# Fitting a nanobody to a DUF3783 domain

How can a binder cover greasy side chains while satisfying the charges that lie among them? That is the problem posed by this site on a DUF3783 domain-containing protein from Bacillota, where helices and strands present hydrophobic groups close to acidic and basic ones.

Target sequence: MKLIYFDAGNPQKKKELEQLAKSAGYDFVPVTAMQTGQKIGYLAGVSGYRETPLPVLSLPPRIGEDMLLFAQTTADMIDPALELLKKNRISIGLKAIVTPYNVGWTLFELYQELVKERGKIK

Starting nanobody (VHH): EVQLVESGGGLVQPGGSLRLSCAASGFTFTLYNMAWFRQAPGKEREFVAESRTDGSASYGASVVGRFTMSRDDSKNTVYLQMNSLRAEDTAVYYCAARWDEIPLSPYKYWGQGTLVTVSS

Predicted starting complex, target first:
């Protein structure tokens, strides 16, 4: 079970999430700005997904806020994690589950879909 | 064990009203958006309404203005008030749940359904 966290420059929140992951039985997987072009399946350690080589002269796309992804987990393990986030007042606006549908997407593609969906719902 | 139990279905004449209920148990109700879907025989399942955890609601185009969804967090229950019913509203109505805070998550919990028949 993995908690994948893209850190948009919130060191205190990153520490809180690492502690939460350990207490909830998740492996904590930090993701950096250099990895925004990587496939979610690679970041989650899904078999058959390899690191995408970055072109030397290309910057990966920018993601402007933090993200939290649940991978290789079940509802029984997601609900306690969400309750802990609320109890500890940890706010993350972009959350997703890694699924067979999105596992081949890049983190940036998932970011774009989450932002798009947030604009429709609210 | 998660359970979503629908009730309140039945036979009603066109133009009539009916109120459905869905009682939920076995999960933290306040983490989930609750929804109604319907499926007529031989048709694909159709979105009817969703109530978010803040109490706001959204509706399918075919029912907007006629149906009202509400939730009662103290009773772990959602309701669907159906007014101005039409023959095309005849279907099995299902209650469903998905995480509020995970907006692309699929509906993971489903009830067994309650039959609504609208016929003259």
């Amino acid at each position: 079970m993995k908690l994948i966290y893209f850190d948009a420059g919130n060191p205190q929140k990153k520490k809180e999430l690492e502690q939460l992951a350990k207490s909830a039985g998740y492996d904590f997987v930090p993701v950096t700005a250099m990895q925004t072009g990587q496939k979610i399946g690679y970041l989650a350690g899904v078999s058959g997904y390899r690191e995408t080589p970055l072109p030397v002269l290309s910057l990966p796309p920018r993601i402007g806020e933090d993200m939290l992804l649940f991978a290789q987990t079940t509802a029984d393990m997601i609900d306690p994690a969400l309750e802990l986030l609320k109890k500890n007042r940890i706010s993350i606006g972009l959350k997703a589950i890694v699924t067979p549908y999105n596992v081949g997407w890049t983190l940036f593609e998932l970011y774009q879909e989450l932002v798009k969906e947030r604009g429709k719902i609210k | 064990e998660v359970q979503l139990v629908e009730s309140g279905g039945g036979l009603v004449q066109p133009g009539g009203s009916l109120r459905l209920s869905c009682a939920a148990s076995g999960f933290t109700f306040t983490l989930y958006n609750m929804a109604w879907f319907r499926q007529a025989p031989g048709k694909e399942r159709e979105f009817v309404a969703e109530s978010r955890t803040d109490g706001s609601a959204s509706y399918g185009a075919s029912v907007v203005g006629r149906f009202t969804m509400s939730r009662d967090d103290s009773k772990n229950t959602v309701y669907l008030q159906m007014n101005s019913l039409r023959a095309e509203d005849t279907a099995v109505y299902y209650c469903a749940a998905r995480w509020d805070e995970i907006p692309l998550s699929p509906y993971k919990y489903w009830g067994q359904g309650t039959l609504v028949t609208v016929s003259s």

All structures and effects described here come from computation, and none from experiment. Numbering is sequential along each chain and follows no antibody scheme. Each design is made from, and compared with, the incumbent, meaning the best design so far. Replacements are always in the binder, whose three binding loops are CDR1, CDR2 and CDR3.

## The three loops and the helical surface

What happens when p.Leu31Asn in CDR1 is combined with p.Ile102Trp in CDR3? Computed binding goes down. In the starting design, Leu31 lies against the target's Asp79, Leu82, Glu83 and Lys86, while Ile102 rests on its Phe70, Lys95, Ala96 and Ile97. The new design cannot be placed reliably on the target. Asparagine may give up useful hydrophobic surface, or tryptophan may be too bulky, but the two effects cannot be separated.

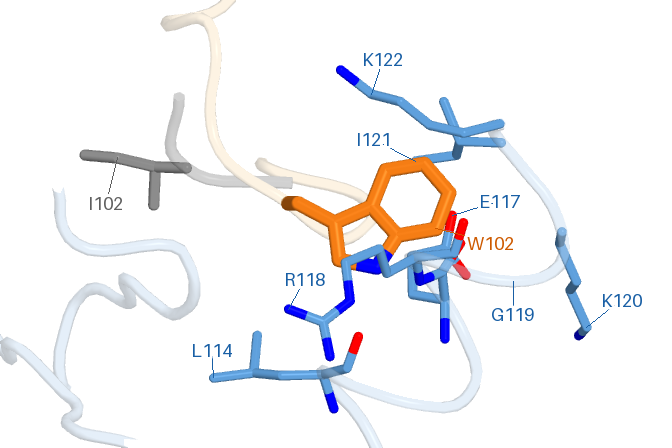
The p.Ile102Trp replacement, laid onto the earlier design's pose near target Leu114, Glu117, Arg118 and Ile121, with the old side chain gray, the new one orange and target residues blue. Dashes in these pictures mark polar contacts in a single prediction; only those that persist from model to model count as bonds in the text.

How does p.Leu31Met fare together with p.Arg52Lys in CDR2? The pair is expected to reduce affinity, and again no dependable binding pose emerges. Methionine is hydrophobic, but it is longer and more flexible than leucine and may fit less snugly against the target helix. Binder Arg52 has little to lose, since it only grazes target Ile121.

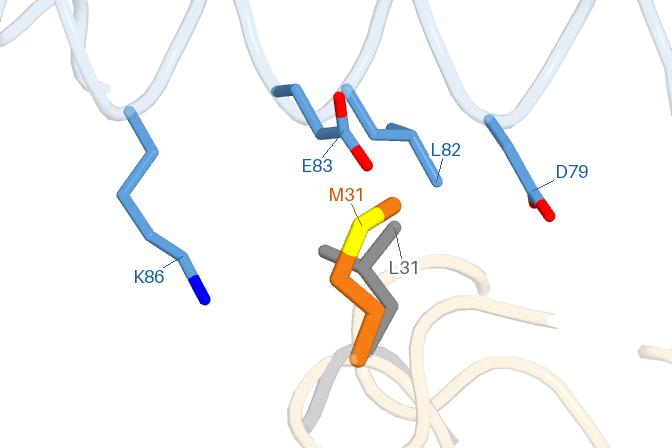
The p.Leu31Met replacement beside target Asp79, Leu82, Glu83 and Lys86.

What does p.Arg52Lys do alone? Computed binding holds steady, and the starting design remains the incumbent. Lysine keeps the positive charge and brushes target Ile121 just as arginine does. This points to Met31 as the likely cause of the previous loss, suggesting that position 31 depends on shape as well as hydrophobicity.

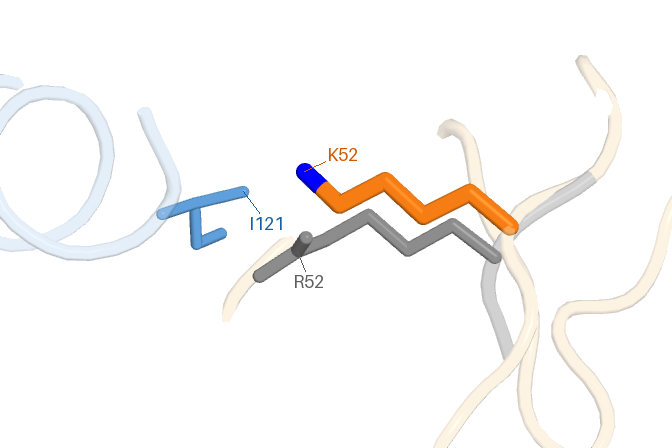
The p.Arg52Lys replacement near target Ile121.

What is the effect of p.Thr28Asp in CDR1? Predicted affinity is about the same, so the incumbent stays. Thr28 packs against target Glu83 and hydrogen-bonds to it. Aspartate keeps the packing but trades the bond for a close approach of two negative charges, and binder Leu31 loses touch with target Lys86. These changes look unfavorable, so their lack of effect suggests that this edge of the interface contributes little.

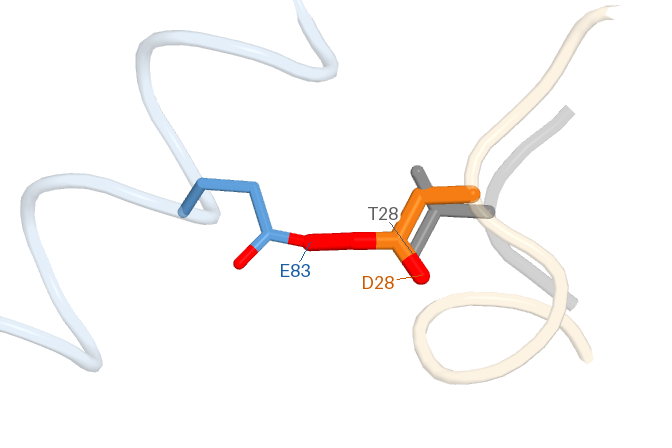
The p.Thr28Asp replacement beside target Glu83.

## CDR3 between the helices and the strand

How does the design respond to p.Leu104Phe? Computed binding goes down. Leu104 sits against Glu113, Leu114 and Glu117 on another target helix, where it can meet both a leucine and the carbon stems of the glutamates. With phenylalanine, the pose becomes uncertain. A broad, rigid ring may be unable to occupy the space that suits a compact, branched side chain.

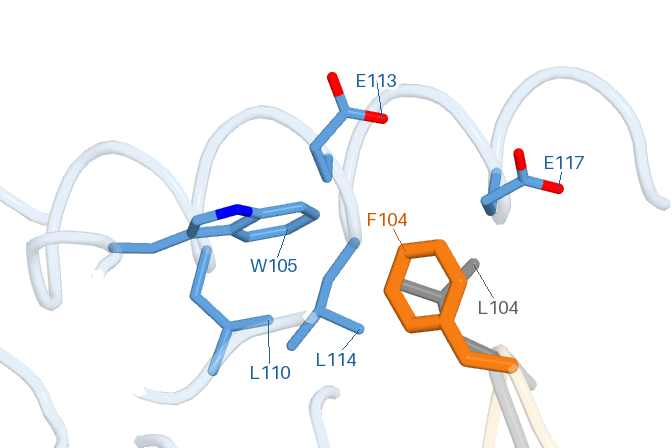
The p.Leu104Phe replacement among target Trp105, Leu110, Glu113, Leu114 and Glu117.

What follows from p.Trp99Ser? This replacement is expected to reduce affinity. Binder Trp99 does two jobs: its rings cover the target's Ala75, Ile78, Leu82 and Ile97, and it donates a hydrogen bond to Asp79. Serine can form hydrogen bonds but has neither the reach nor the hydrophobic area of tryptophan, which probably explains why no convincing pose is found.

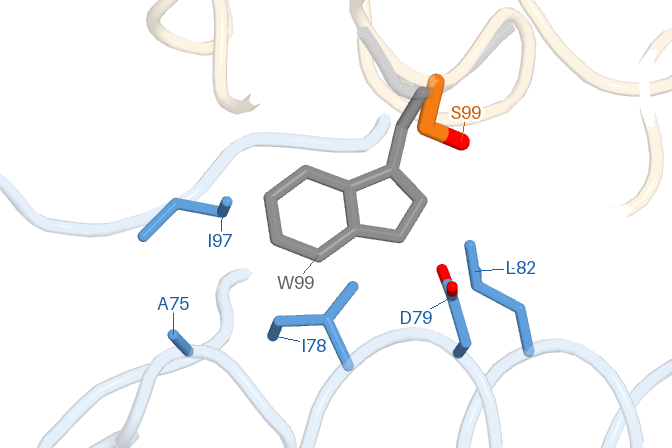
The p.Trp99Ser replacement facing target Ala75, Ile78, Asp79, Leu82 and Ile97.

What does p.Pro103Gln do in the middle of CDR3? Computed binding goes up sharply, and this design becomes the incumbent. Pro103 makes only glancing contact with the target's Lys95, Leu114, Glu117 and Ile121. Gln103 packs against Leu94, Leu114 and Glu117, forms a backbone-to-backbone hydrogen bond with Lys95, and uses its side chain to bond to the backbones of Lys95 and Leu114.

Its neighbors adjust too: binder Ile102 exchanges contact with target Lys95 for Leu82, and the backbone of Leu104 gains a hydrogen bond to Glu117. Proline has no backbone NH and restricts a loop's shape, so the gain plausibly comes from freeing the backbone while adding a side chain that spans strand and helix.

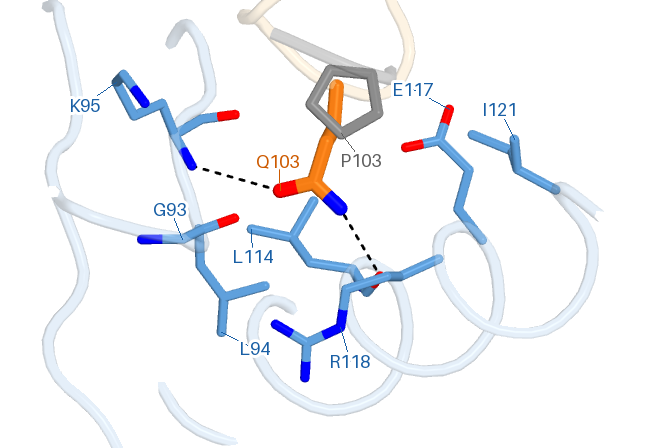
The p.Pro103Gln replacement among target Leu94, Lys95, Leu114, Glu117 and Ile121.

With Gln103 in place, what does p.Trp99Tyr do? Computed binding goes down. Tyrosine preserves the hydrogen bond to target Asp79 and packs on Ile78, Asp79, Leu82 and Ile97, but no longer reaches Ala75. Binder Thr28 gains a hydrogen bond to Glu83 without making up the difference. Taken with the serine result, this suggests that the patch needs the full area of tryptophan's two rings.

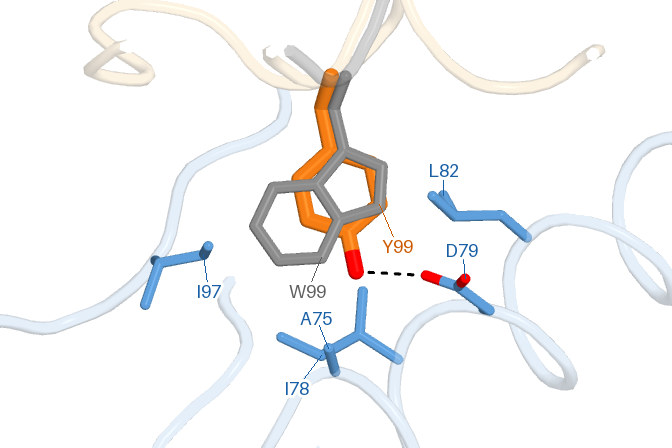
The p.Trp99Tyr replacement facing target Ala75, Ile78, Asp79, Leu82 and Ile97.

How does p.Gln103Lys compare with the incumbent? Expected affinity is essentially unchanged, and Gln103 is kept. Lysine retains the backbone bond with target Lys95 and the packing on Leu114, but loses glutamine's side-chain hydrogen bonds and its contacts with Leu94 and Glu117. Elsewhere, binder Thr28 picks up a bond to Glu83. The amide thus appears dispensable when another long, flexible side chain takes its place.

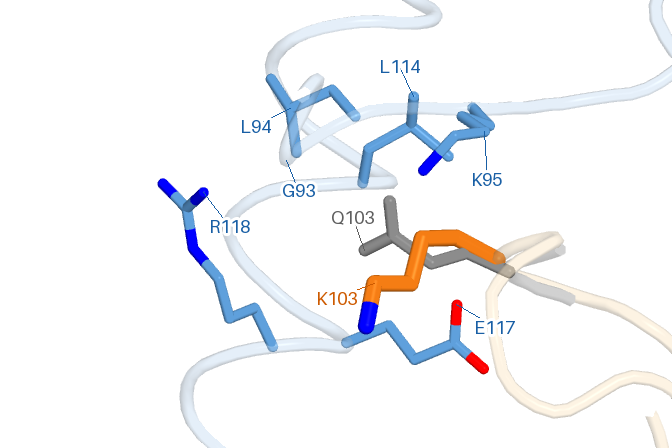
The p.Gln103Lys replacement among target Leu94, Lys95, Leu114 and Glu117.

What about p.Ser105Tyr, further along CDR3? It is expected to enhance affinity and is carried forward in a new incumbent. Ser105 has no lasting contact with the target, whereas the tyrosine ring reaches Ile97 on the strand and Thr99 in the following loop. Binder Leu104 also gains packing on Glu113, though Gln103 lets go of Leu94. The likely benefit is that the ring covers additional hydrophobic surface beside the existing interface.

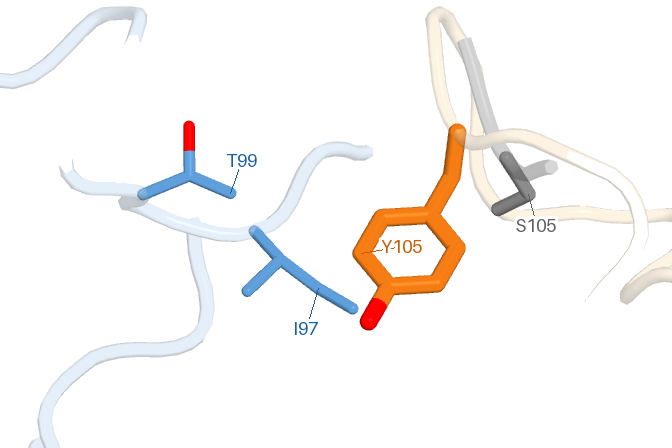
The p.Ser105Tyr replacement beside target Ile97 and Thr99.

## The charged rim and its neighbors

What results from pairing p.Thr28Asn with p.Tyr109Leu in CDR3? Computed binding barely moves, and neither replacement is kept. Asn28 hydrogen-bonds to target Glu83, where the incumbent's threonine simply packs. Leu109 gives up tyrosine's faint contact with Ala75, and binder Glu101 gains packing on Lys95. Both replaced positions seem peripheral, although opposing effects could cancel.

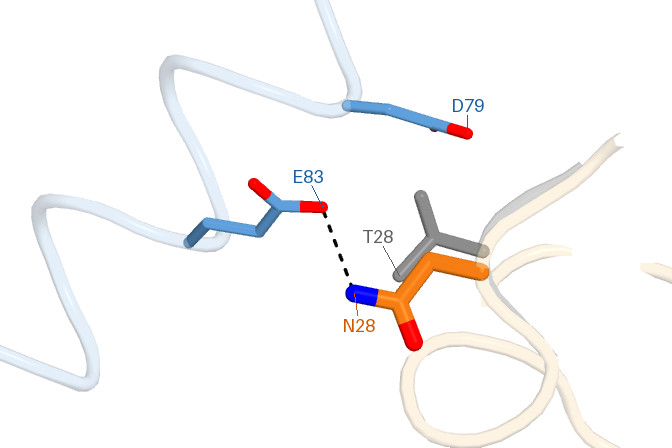
The p.Thr28Asn replacement near target Asp79 and Glu83.

What do p.Tyr32Asp in CDR1 and p.Glu101Gln in CDR3 do together? They are expected to reduce affinity greatly. In the incumbent, Tyr32 packs on and hydrogen-bonds to target Asp79, while Glu101 forms a salt bridge with target Lys95. The new design has no trustworthy pose. Aspartate would bring a negative charge toward Asp79, and glutamine removes the charge that pairs with Lys95. Either or both could account for the loss.

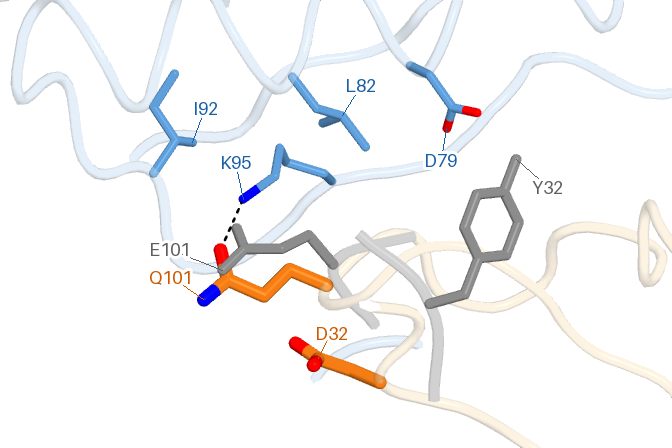
The p.Tyr32Asp and p.Glu101Gln replacements near target Asp79, Leu82, Ile92 and Lys95.

How does p.Leu31Arg fare in CDR1? Computed binding goes down steeply, and the complex can no longer be modelled with confidence. Arginine might seem suited to the target's Asp79 and Glu83, but leucine also covers Leu82 and lies against positively charged Lys86. Asparagine, methionine and arginine here all appear in designs that fare worse, which is consistent with a need for leucine's compact hydrophobic shape.

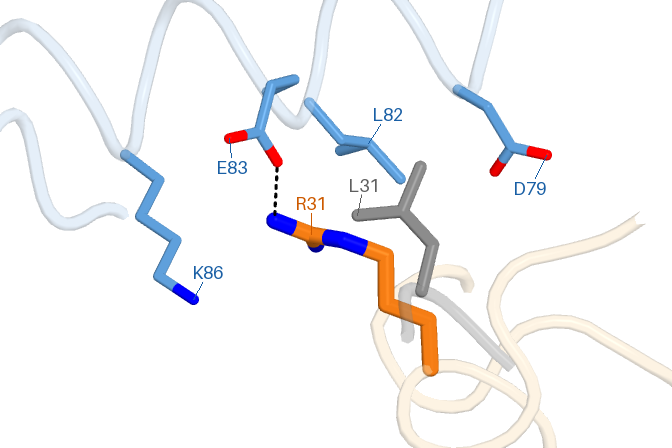
The p.Leu31Arg replacement beside target Asp79, Leu82, Glu83 and Lys86.

What is the combined effect of p.Ser58Arg in CDR2 and p.Tyr105Trp? A large drop in affinity is predicted. Ser58 only skims target Lys122, and arginine finds no stable partner. Trp105 still packs on Ile97 and Thr99, but binder Leu104 loses its contact with Glu113. The larger ring might displace the loop, or arginine might be unwelcome near a lysine. These modest contact changes do not explain the size of the loss or identify its source.

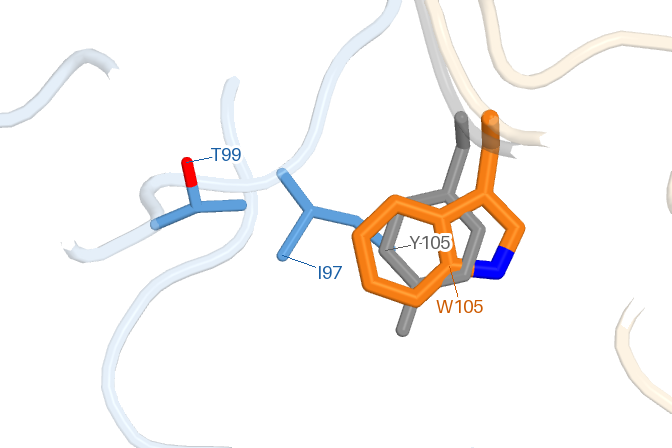
The p.Tyr105Trp replacement beside target Ile97 and Thr99.

What does p.Gln103Asn, a shortening by one methylene group, do? Computed binding goes far down. Asparagine keeps the backbone bond with target Lys95 and the packing on Leu114, but its side chain bonds to the backbone of Lys95 instead of Leu114. It and binder Glu101 both gain packing on Lys95, while Tyr105 loses Thr99.

The backbone bond alone is evidently insufficient. Since lysine is tolerated without bonding to Leu114, that missing bond is also an unlikely explanation. Length fits the results better: glutamine and lysine may span a gap that proline and asparagine cannot.

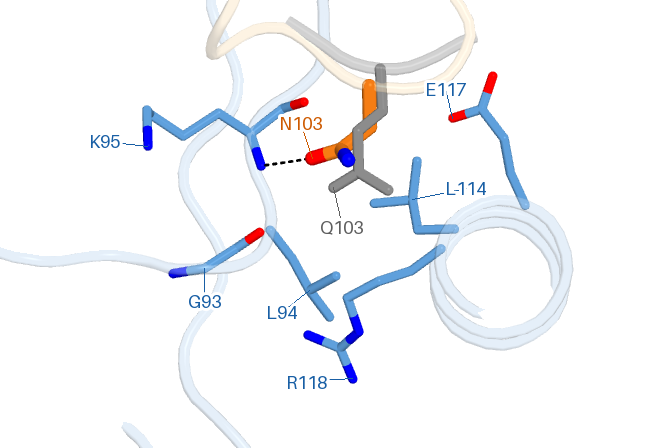
The p.Gln103Asn replacement among target Leu94, Lys95, Leu114 and Glu117.

How does the design fare with p.Tyr32Arg and p.Ser58Asn? Computed binding goes up, and both replacements pass into the new incumbent. Arg32 forms a salt bridge with target Asp79 in place of tyrosine's hydrogen bond and packing. Binder Thr28 also gains hydrogen bonds to Asp79 through its backbone and side chain, while Asn58 makes no persistent contact. Better pairing with Asp79 is a plausible explanation, and it fits the loss in the design carrying Asp32, but neither replacement is tested alone.

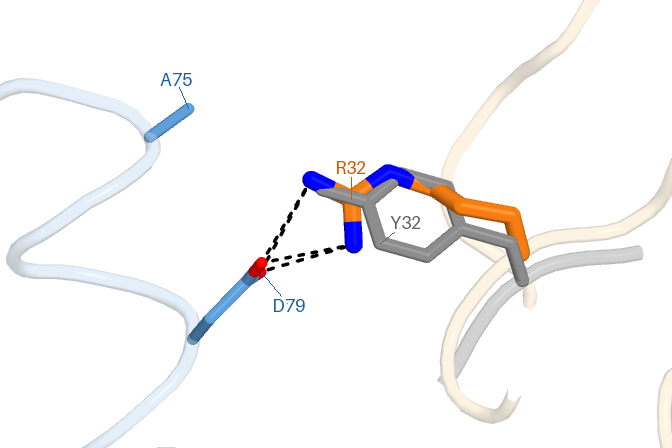
The p.Tyr32Arg replacement near target Ala75 and Asp79.

What does p.Arg52Lys do in this background? Computed binding stays level, and the incumbent keeps Arg52. Neither side chain maintains contact with the target, which supports the view that this CDR2 position lies outside the working interface.

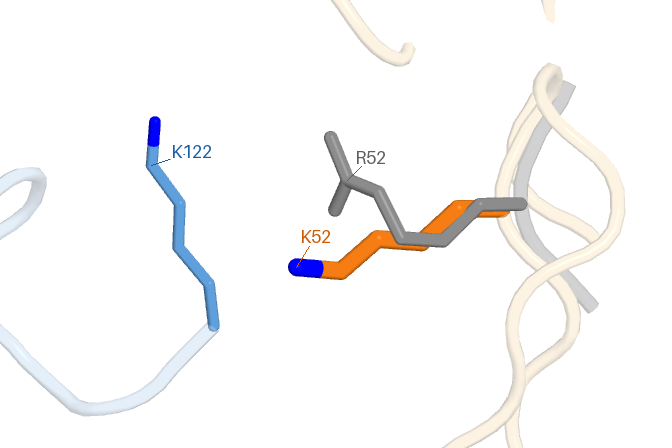
The p.Arg52Lys replacement near target Lys122.

## What the target asks of a binder

The best design overall carries p.Tyr32Arg, p.Ser58Asn, p.Pro103Gln and p.Ser105Tyr. Its interface is modelled with confidence, and its computed binding is far above that of the starting nanobody.

Its sequence is: EVQLVESGGGLVQPGGSLRLSCAASGFTFTLRNMAWFRQAPGKEREFVAESRTDGSANYGASVVGRFTMSRDDSKNTVYLQMNSLRAEDTAVYYCAARWDEIQLYPYKYWGQGTLVTVSS

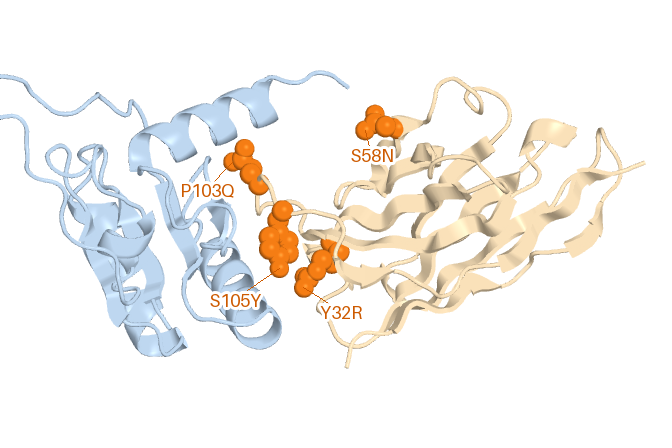
The whole final complex, with the target pale blue, the binder pale orange and side chains that differ from the start shown as orange spheres.

The predictions favor an interface carried by CDR3 and supported by CDR1. Binder position 99 needs tryptophan's broad surface over the target's Ala75, Ile78 and Ile97. Branched aliphatic side chains suit position 31 against target Leu82, position 102 against Phe70, Leu82, Ala96 and Ile97, and position 104 against the Leu114 helix. Tyrosine at 105 extends the coverage to Thr99. Position 103 favors a long, flexible residue, glutamine or lysine, that pairs its backbone with target Lys95 while reaching Leu114.

Around this core, the favored design matches charges, with binder Arg32 against target Asp79 and binder Glu101 against target Lys95. Positions 28 and 52 tolerate the replacements tried.

The predictions argue against a smaller residue at 99, proline or asparagine at 103, phenylalanine at 104, and arginine or probably methionine at 31. Asp32, Gln101, Trp102, Asn31, Arg58 and Trp105 in the binder also call for caution, though each appears only in a losing pair.